# Tuning a nanobody against a Pseudomonas DUF3717 protein

The target, a DUF3717 domain-containing protein from Pseudomonas: MTATVTVSIISRADLQDALVRCCDQHPASGNGHCLHPDAALMADLFGLMLHFRKDSTATADINPAIIAAFERWNKAE

The starting binder, a nanobody (VHH) of 115 residues: QLQLVESGGGLVQAGGSMRLSCAASRNIILYQMGWHRQAPGKQRELVAKIVGGIPFYADSVKGRFTISRDNTKNTVYLQMNSLKVEDTAVYYCAAHKIITGEDYWGQGTQVTVSS

Folding the sequences together gives this model.
Amino acid sequence: MTATVTVSIISRADLQDALVRCCDQHPASGNGHCLHPDAALMADLFGLMLHFRKDSTATADINPAIIAAFERWNKAE
Amino acid sequence: QLQLVESGGGLVQAGGSMRLSCAASRNIILYQMGWHRQAPGKQRELVAKIVGGIPFYADSVKGRFTISRDNTKNTVYLQMNSLKVEDTAVYYCAAHKIITGEDYWGQGTQVTVSS
């Protein structure tokens, strides 16, 4: 049995950094019309956090695909 | 860098409907897209915006206007129903880049509602 380690809280700062890393490695293609799918998922959450002035959010009610996208880009080692 | 072009404005009778379009020159997902309007002698005001796929409206237009987006066409729409003379204004498409906070504006399209 394997347990998937997932974050319980996403900070807006960490989400912004993850989004920027994704966009830096995968710039929009097709003359600027195509965005990497992970960037699109993270941008939706980041935009909502900006709108509601949230510095962090619990992950319990967030679409798991967004959490997975964030986790793929959250750690740059 | 981001260019926005509005279309669909014109003259319409009170009670009528009109649909505005805003075509963006690139993908709009990294932007909060919205519509503002400016009536003669008044300050520009937010009409509607879409954030993370969720629409938000000024109280004066709730129930009458609908904002939507088509990400495959990088286009945002404003469907305006039950138009009133006080809706007469220049309508501007706006984009707020979520990473940098930069704002981009179209040149505007005139909407005139006659009684």
């Amino acid at each position: 049995m394997t347990a998937t380690v997932t974050v319980s809280i996403i900070s807006r700062a960490d989400l912004q950094d993850a989004l920027v890393r994704c966009c830096d490695q995968h710039p929009a293609s097709g003359n600027g019309h195509c965005l990497h799918p992970d960037a699109a998922l993270m941008a939706d959450l980041f935009g909502l956090m900006l709108h509601f002035r949230k510095d962090s959010t619990a992950t319990a009610d967030i679409n798991p695909a967004i959490i997975a996208a964030f986790e793929r880009w959250n750690k740059a080692e | 860098q981001l260019q926005l072009v509005e279309s669909g404005g014109g003259l319409v009778q009170a009670g009528g409907s009109m649909r505005l379009s805003c075509a963006a020159s690139r993908n709009i997902i990294l932007y909060q897209m919205g519509w503002h309007r400016q009536a003669p002698g008044k300050q520009r005001e937010l009409v509607a915006k879409i954030v993370g796929g969720i629409p938000f409206y000024a109280d004066s237009v709730k129930g009458r206007f609908t904002i939507s987006r088509d990400n495959t066409k990088n286009t945002v729409y404003l469907q305006m129903n039950s138009l009133k003379v006080e809706d007469t204004a220049v309508y501007y498409c706006a984009a707020h880049k979520i990473i940098t906070g930069e704002d981009y504006w179209g040149q505007g399209t005139q909407v005139t509602v006659s009684s």

The site was mostly helical. It included target residues L19, V20 and C23, a stretch from A40 to F52, and a loop bearing G32, H33 and L35. All three of the nanobody's binding loops (CDRs) reached it. Numbering is sequential along each chain and follows no antibody scheme.

Each mutant was made from the template, meaning the best design up to that point. However plausible they seem, the structures and binding effects described here were computed, not measured.

## 1. I to F at position 98

In CDR3, the binder's I98 rested against target A43 and F46. Predicted affinity decreased sharply with phenylalanine, so isoleucine stayed. The mutant could not be placed reliably on the target, perhaps because the ring was too bulky to fit against the helix.

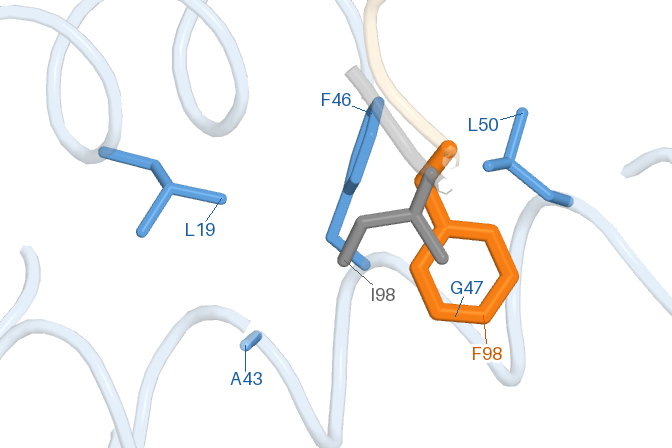
I to F at position 98 on the template's pose near target A43 and F46, with the old side chain gray, the new one orange and target residues blue. Each close-up shows one of several predicted models, with close polar atoms joined by dashes; the text counts only contacts that most of the models share.

## 2. I to L at position 99

The neighboring binder residue, I99, touched target L19 and V20. Leucine was expected to help, and it entered the template. It met the same two residues, so its different branching may simply have suited this hydrophobic patch better.

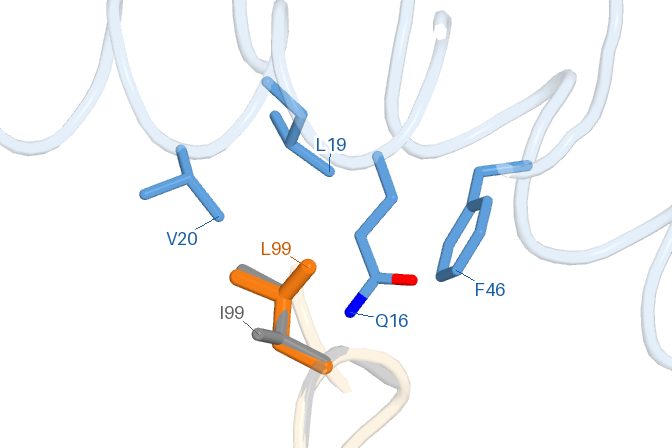
I to L at position 99, beside target L19, V20 and F46.

## 3. K to H at position 97

K97 in CDR3 had no lasting contact with the target. The histidine mutant was superior by the score and became the template. Histidine found no steady partner either, so the contacts did not explain the gain.

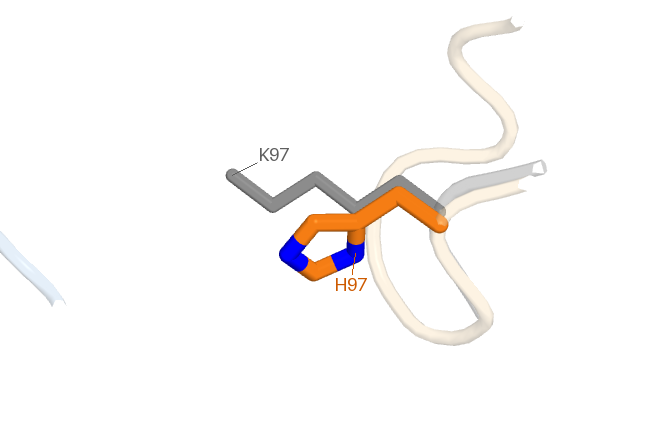
K to H at position 97, with no target residue near enough to draw.

## 4. I to A at position 29 and Q to P at position 32

In CDR1, I29 lay against target A40, while Q32 made a hydrogen bond to the backbone of target G47. Predicted affinity increased, and both edits were carried forward. Alanine still reached A40, whereas proline made no consistent contact. The hydrogen bond therefore seemed dispensable, but neither edit could be credited alone.

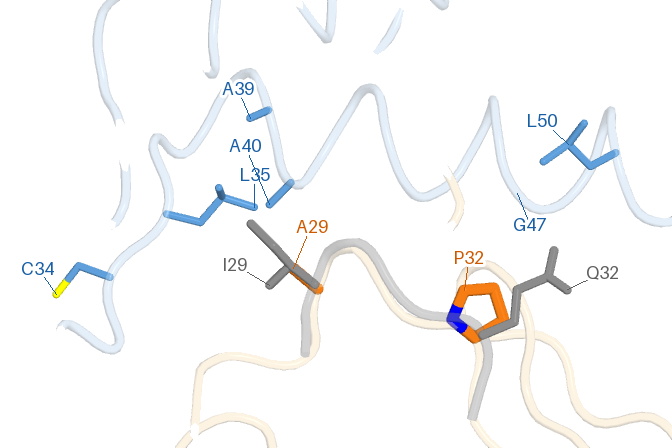
I to A at position 29 and Q to P at position 32, with target L35, A40 and G47.

## 5. I to V at position 98

In this template, I98 contacted target A43, F46 and L50. Valine left predicted affinity essentially unchanged and was not adopted. It retained only the F46 contact, suggesting that a smaller hydrophobic side chain, branched at the beta carbon like isoleucine, could suffice.

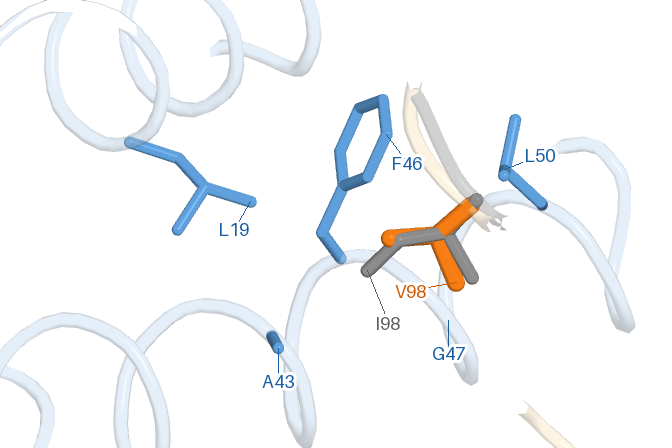
I to V at position 98, facing target A43, F46 and L50.

## 6. L to V at position 30

L30 in CDR1 bridged target L19 in a helix and L35 in the loop. Valine was expected to hurt badly, and leucine was retained. No dependable binding arrangement emerged, possibly because valine was too short to span the two leucines.

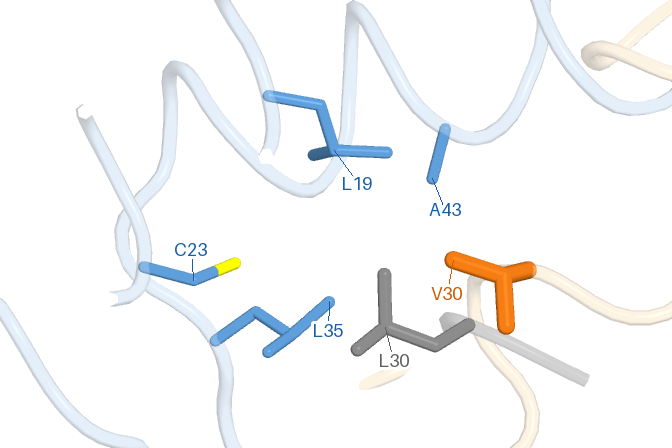
L to V at position 30, among target L19, C23 and L35.

## 7. G to E at position 52

G52 in CDR2 only grazed target D44 and L48. The glutamate mutant was far inferior by the score and was dropped. Its position on the target was uncertain. Adding a side chain may have crowded the helix while bringing a negative charge close to that of D44.

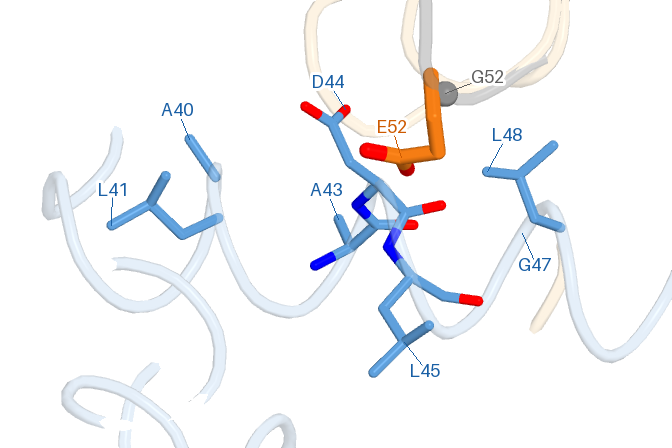
G to E at position 52, laid onto the template's pose near target D44 and L48.

## 8. I to N at position 98

The binder's I98 covered the nonpolar surface of target A43, F46 and L50. With asparagine, predicted affinity decreased steeply, and the template stood. The modelled complex was unreliable. Asparagine is not much smaller than isoleucine, so the likely cost was burying a polar amide without hydrogen-bond partners.

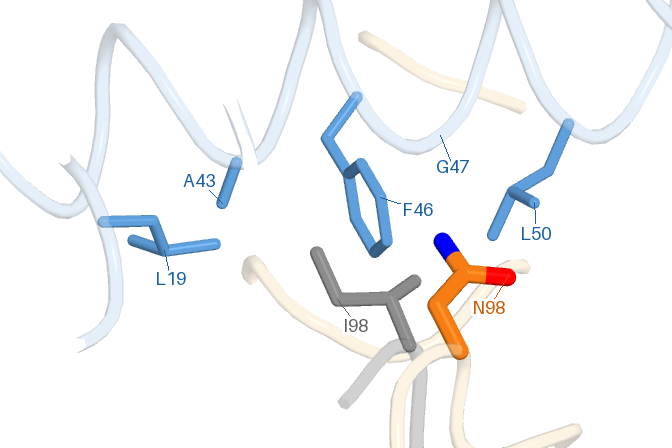
I to N at position 98, against target A43, F46 and L50.

## 9. V to L at position 51 and I to L at position 54

In CDR2, V51 sat on target G47 and L48, and I54 also touched L48. The double mutant was much inferior by the score, and neither edit was kept.

The leucines preserved those contacts, and L51 also reached target H51. The binder's R69 even formed a salt bridge with target D44 that the template lacked. These contacts did not account for the loss, a reminder that touching more residues need not mean fitting better.

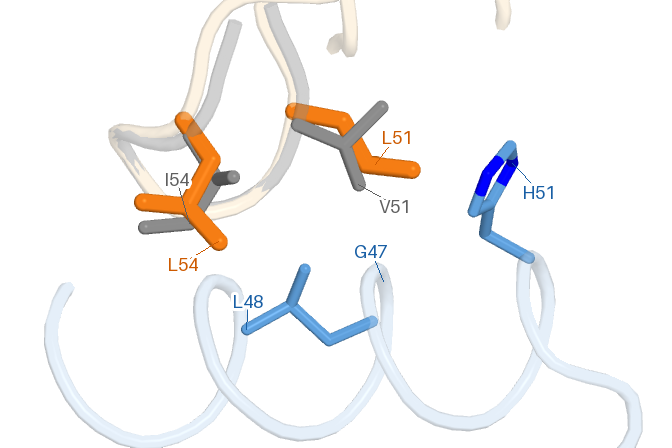
V to L at position 51 and I to L at position 54, with target G47, L48 and H51.

## 10. I to L at position 98 and L to Y at position 99

CDR3 engaged target A43, F46 and L50 through I98, and target L19 and V20 through L99. Together the edits were expected to hurt greatly, and both were discarded. The binder shifted on the target, leaving neither new residue in steady contact. Tyrosine's bulk, leucine's different branching, or both may have dislodged the loop.

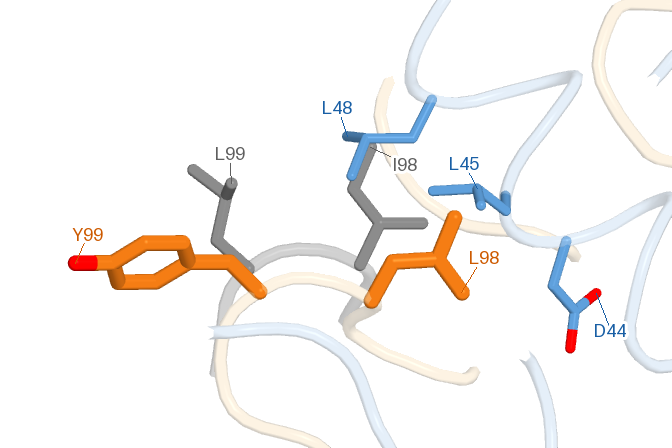
I to L at position 98 and L to Y at position 99, with the template laid onto the mutant's pose near target D44, L45 and L48.

## 11. F to N at position 56

F56 in CDR2 leaned on target L48, H51 and F52. Asparagine brought a large decrease in predicted affinity, so phenylalanine remained. The mutant had no well-defined placement. A small polar group probably could not replace a broad ring against this partly aromatic surface.

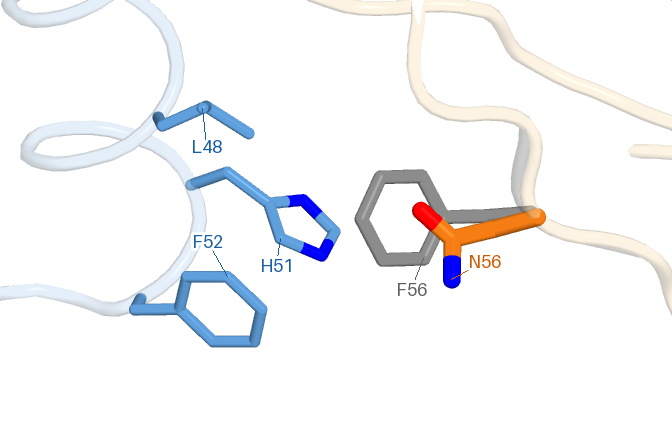
F to N at position 56, on the template's pose beside target L48, H51 and F52.

## 12. A to F at position 29

The binder's A29 contacted target A40. The phenylalanine mutant was far inferior by the score and was set aside. Its contacts could not be assigned with confidence. Both isoleucine and alanine had fitted here, so the rigid ring may have exceeded the available room.

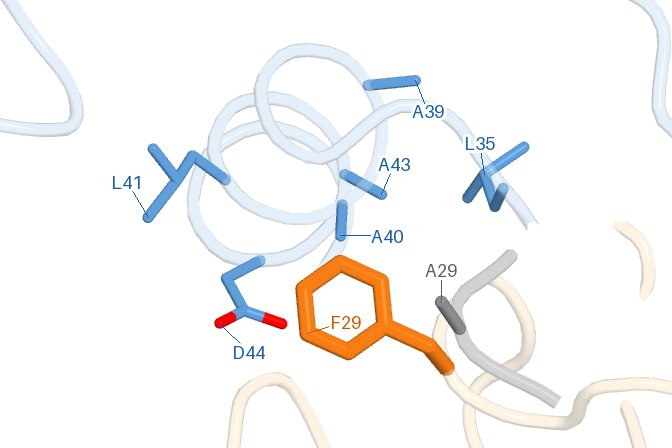
A to F at position 29, on the template's pose near target L35, A39 and A40.

## 13. L to T at position 30

The binder's L30 nestled against target L19 and L35. Predicted affinity decreased greatly with threonine, and leucine stayed. No trustworthy complex was obtained. Threonine shares valine's short, branched shape and adds a hydroxyl, so both results pointed to a need for leucine's hydrophobic reach.

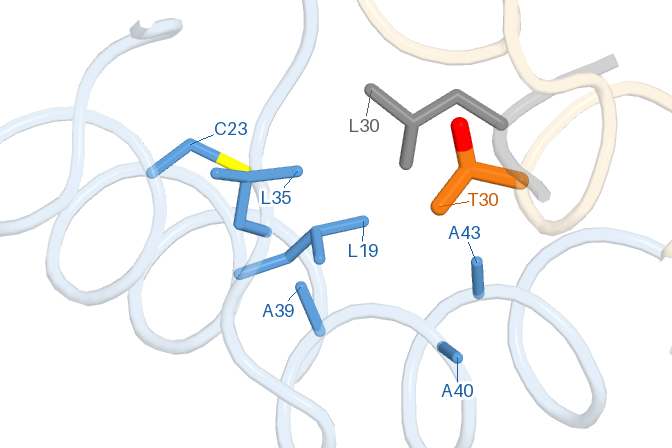
L to T at position 30, with target L19, C23 and L35.

## 14. R to I at position 26 and I to E at position 98

R26 in CDR1 lay against target H33, while I98 met target A43, F46 and L50. The pair was expected to hurt severely and was not carried forward. The binding geometry was left unresolved. A charge on the nonpolar patch was a plausible cause, given the asparagine result, although the edit at position 26 could have contributed.

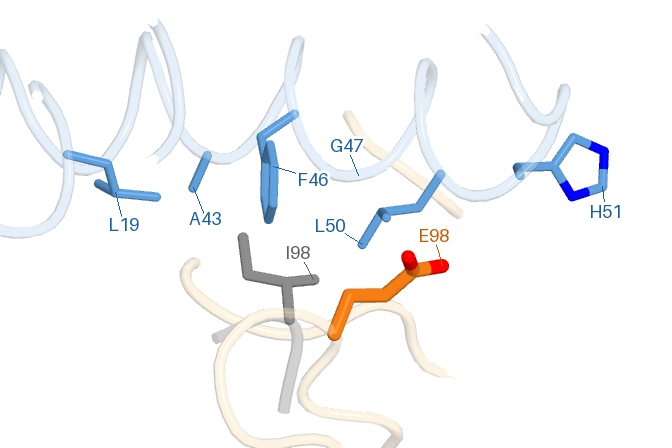
I to E at position 98, on the template's pose facing target A43, F46 and L50.

## 15. F to Y at position 56

The ring of binder F56 touched target L48, H51 and F52. Tyrosine was far inferior by the score, leaving the template unchanged. The mutant had no convincing position on the target. Since tyrosine adds only a hydroxyl, the site may have lacked space or a polar partner at the ring's tip.

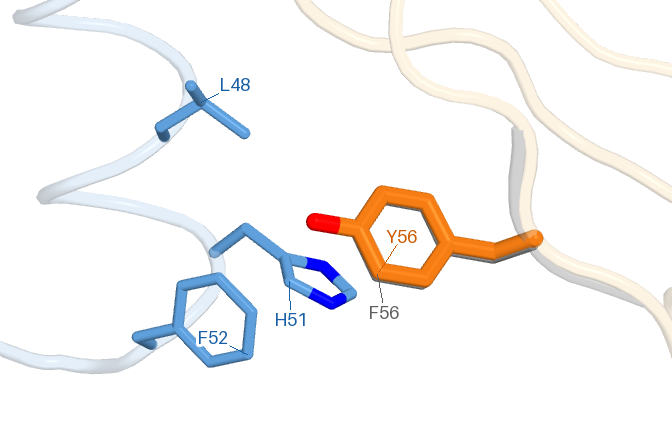
F to Y at position 56, on the template's pose with target L48, H51 and F52.

## 16. P to I at position 32

The binder's P32 had no regular partner on the target. Predicted affinity increased with isoleucine, which joined the template. It only brushed target G47, too light a contact to explain the gain clearly. It may have added a little nonpolar cover, or removing proline may have relaxed the CDR1 backbone.

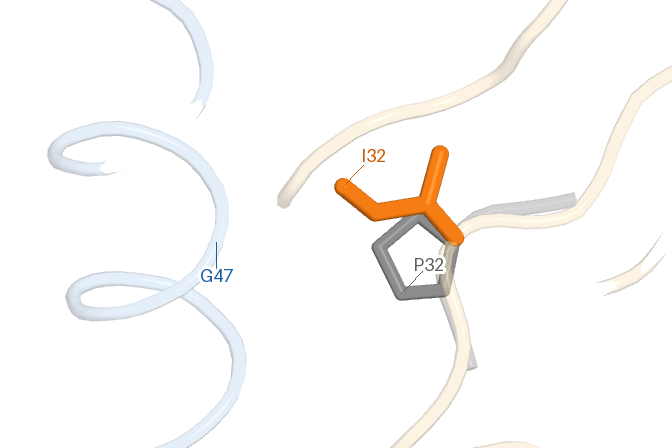
P to I at position 32, near target G47.

## 17. L to K at position 99

The binder's L99 now contacted target F46 as well as L19 and V20. Lysine was expected to hurt substantially, and leucine was kept. No reliable arrangement was found, probably because this hydrophobic patch offered nothing to offset burying a positive charge.

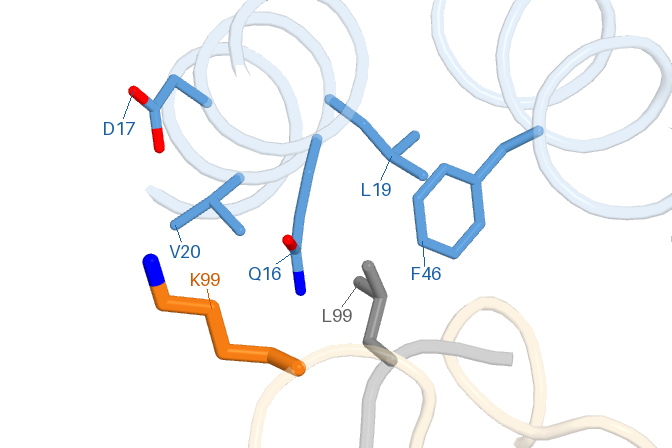
L to K at position 99, beside target L19, V20 and F46.

## 18. R to Q at position 26 and I to W at position 98

The binder's R26 skimmed target G32 and H33, and I98 rested on target A43, F46 and L50. Predicted affinity decreased sharply, and neither edit was retained. Where this mutant would sit was unclear. Tryptophan may have overfilled the space, as phenylalanine seemed to, but its effect could not be separated from that of glutamine.

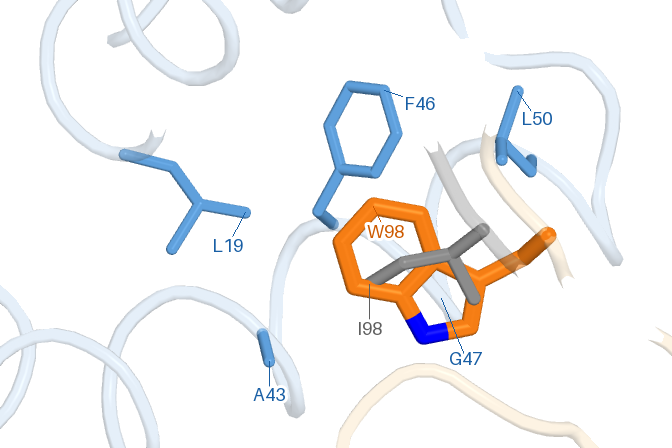
I to W at position 98, with target A43, F46 and L50.

## The resulting design and the target's preferences

The best design overall was mutant 16, which was far superior to the start by the score and had a confidently predicted interface. It carried I to A at position 29, Q to I at position 32 (by way of proline), K to H at position 97 and I to L at position 99.

Its sequence: QLQLVESGGGLVQAGGSMRLSCAASRNIALYIMGWHRQAPGKQRELVAKIVGGIPFYADSVKGRFTISRDNTKNTVYLQMNSLKVEDTAVYYCAAHHILTGEDYWGQGTQVTVSS

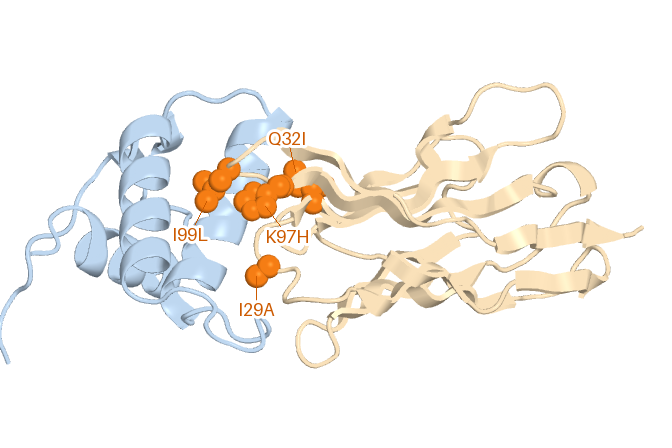
The whole final complex, with the target pale blue, the binder pale orange and side chains that differ from the start as orange spheres.

The predictions favored closely fitted hydrophobic side chains across all three CDRs. Binder position 30 suited leucine, reaching target L19, C23 and L35. Position 56 suited phenylalanine, against target H51 and F52. Position 98 suited isoleucine, on target A43, F46 and L50, with valine about as good. Position 99 suited leucine, on target L19, V20 and F46.

Around these, the predictions favored A29, I32 and H97 in the binder, along with glycine at position 52 and the original V51 and I54 over a pair of leucines. Three polar links completed the modelled interface, though none was tested by an edit: binder N27 to the backbone of target H33, binder K49 to target H51, and binder R69 to target D44.

The predictions argued against aromatic bulk at binder positions 29 and 98, shorter side chains at 30, and polar or charged replacements at 52, 56, 98 and 99. Shape appeared to matter alongside hydrophobicity, since even valine in place of leucine at position 30 carried a large predicted cost.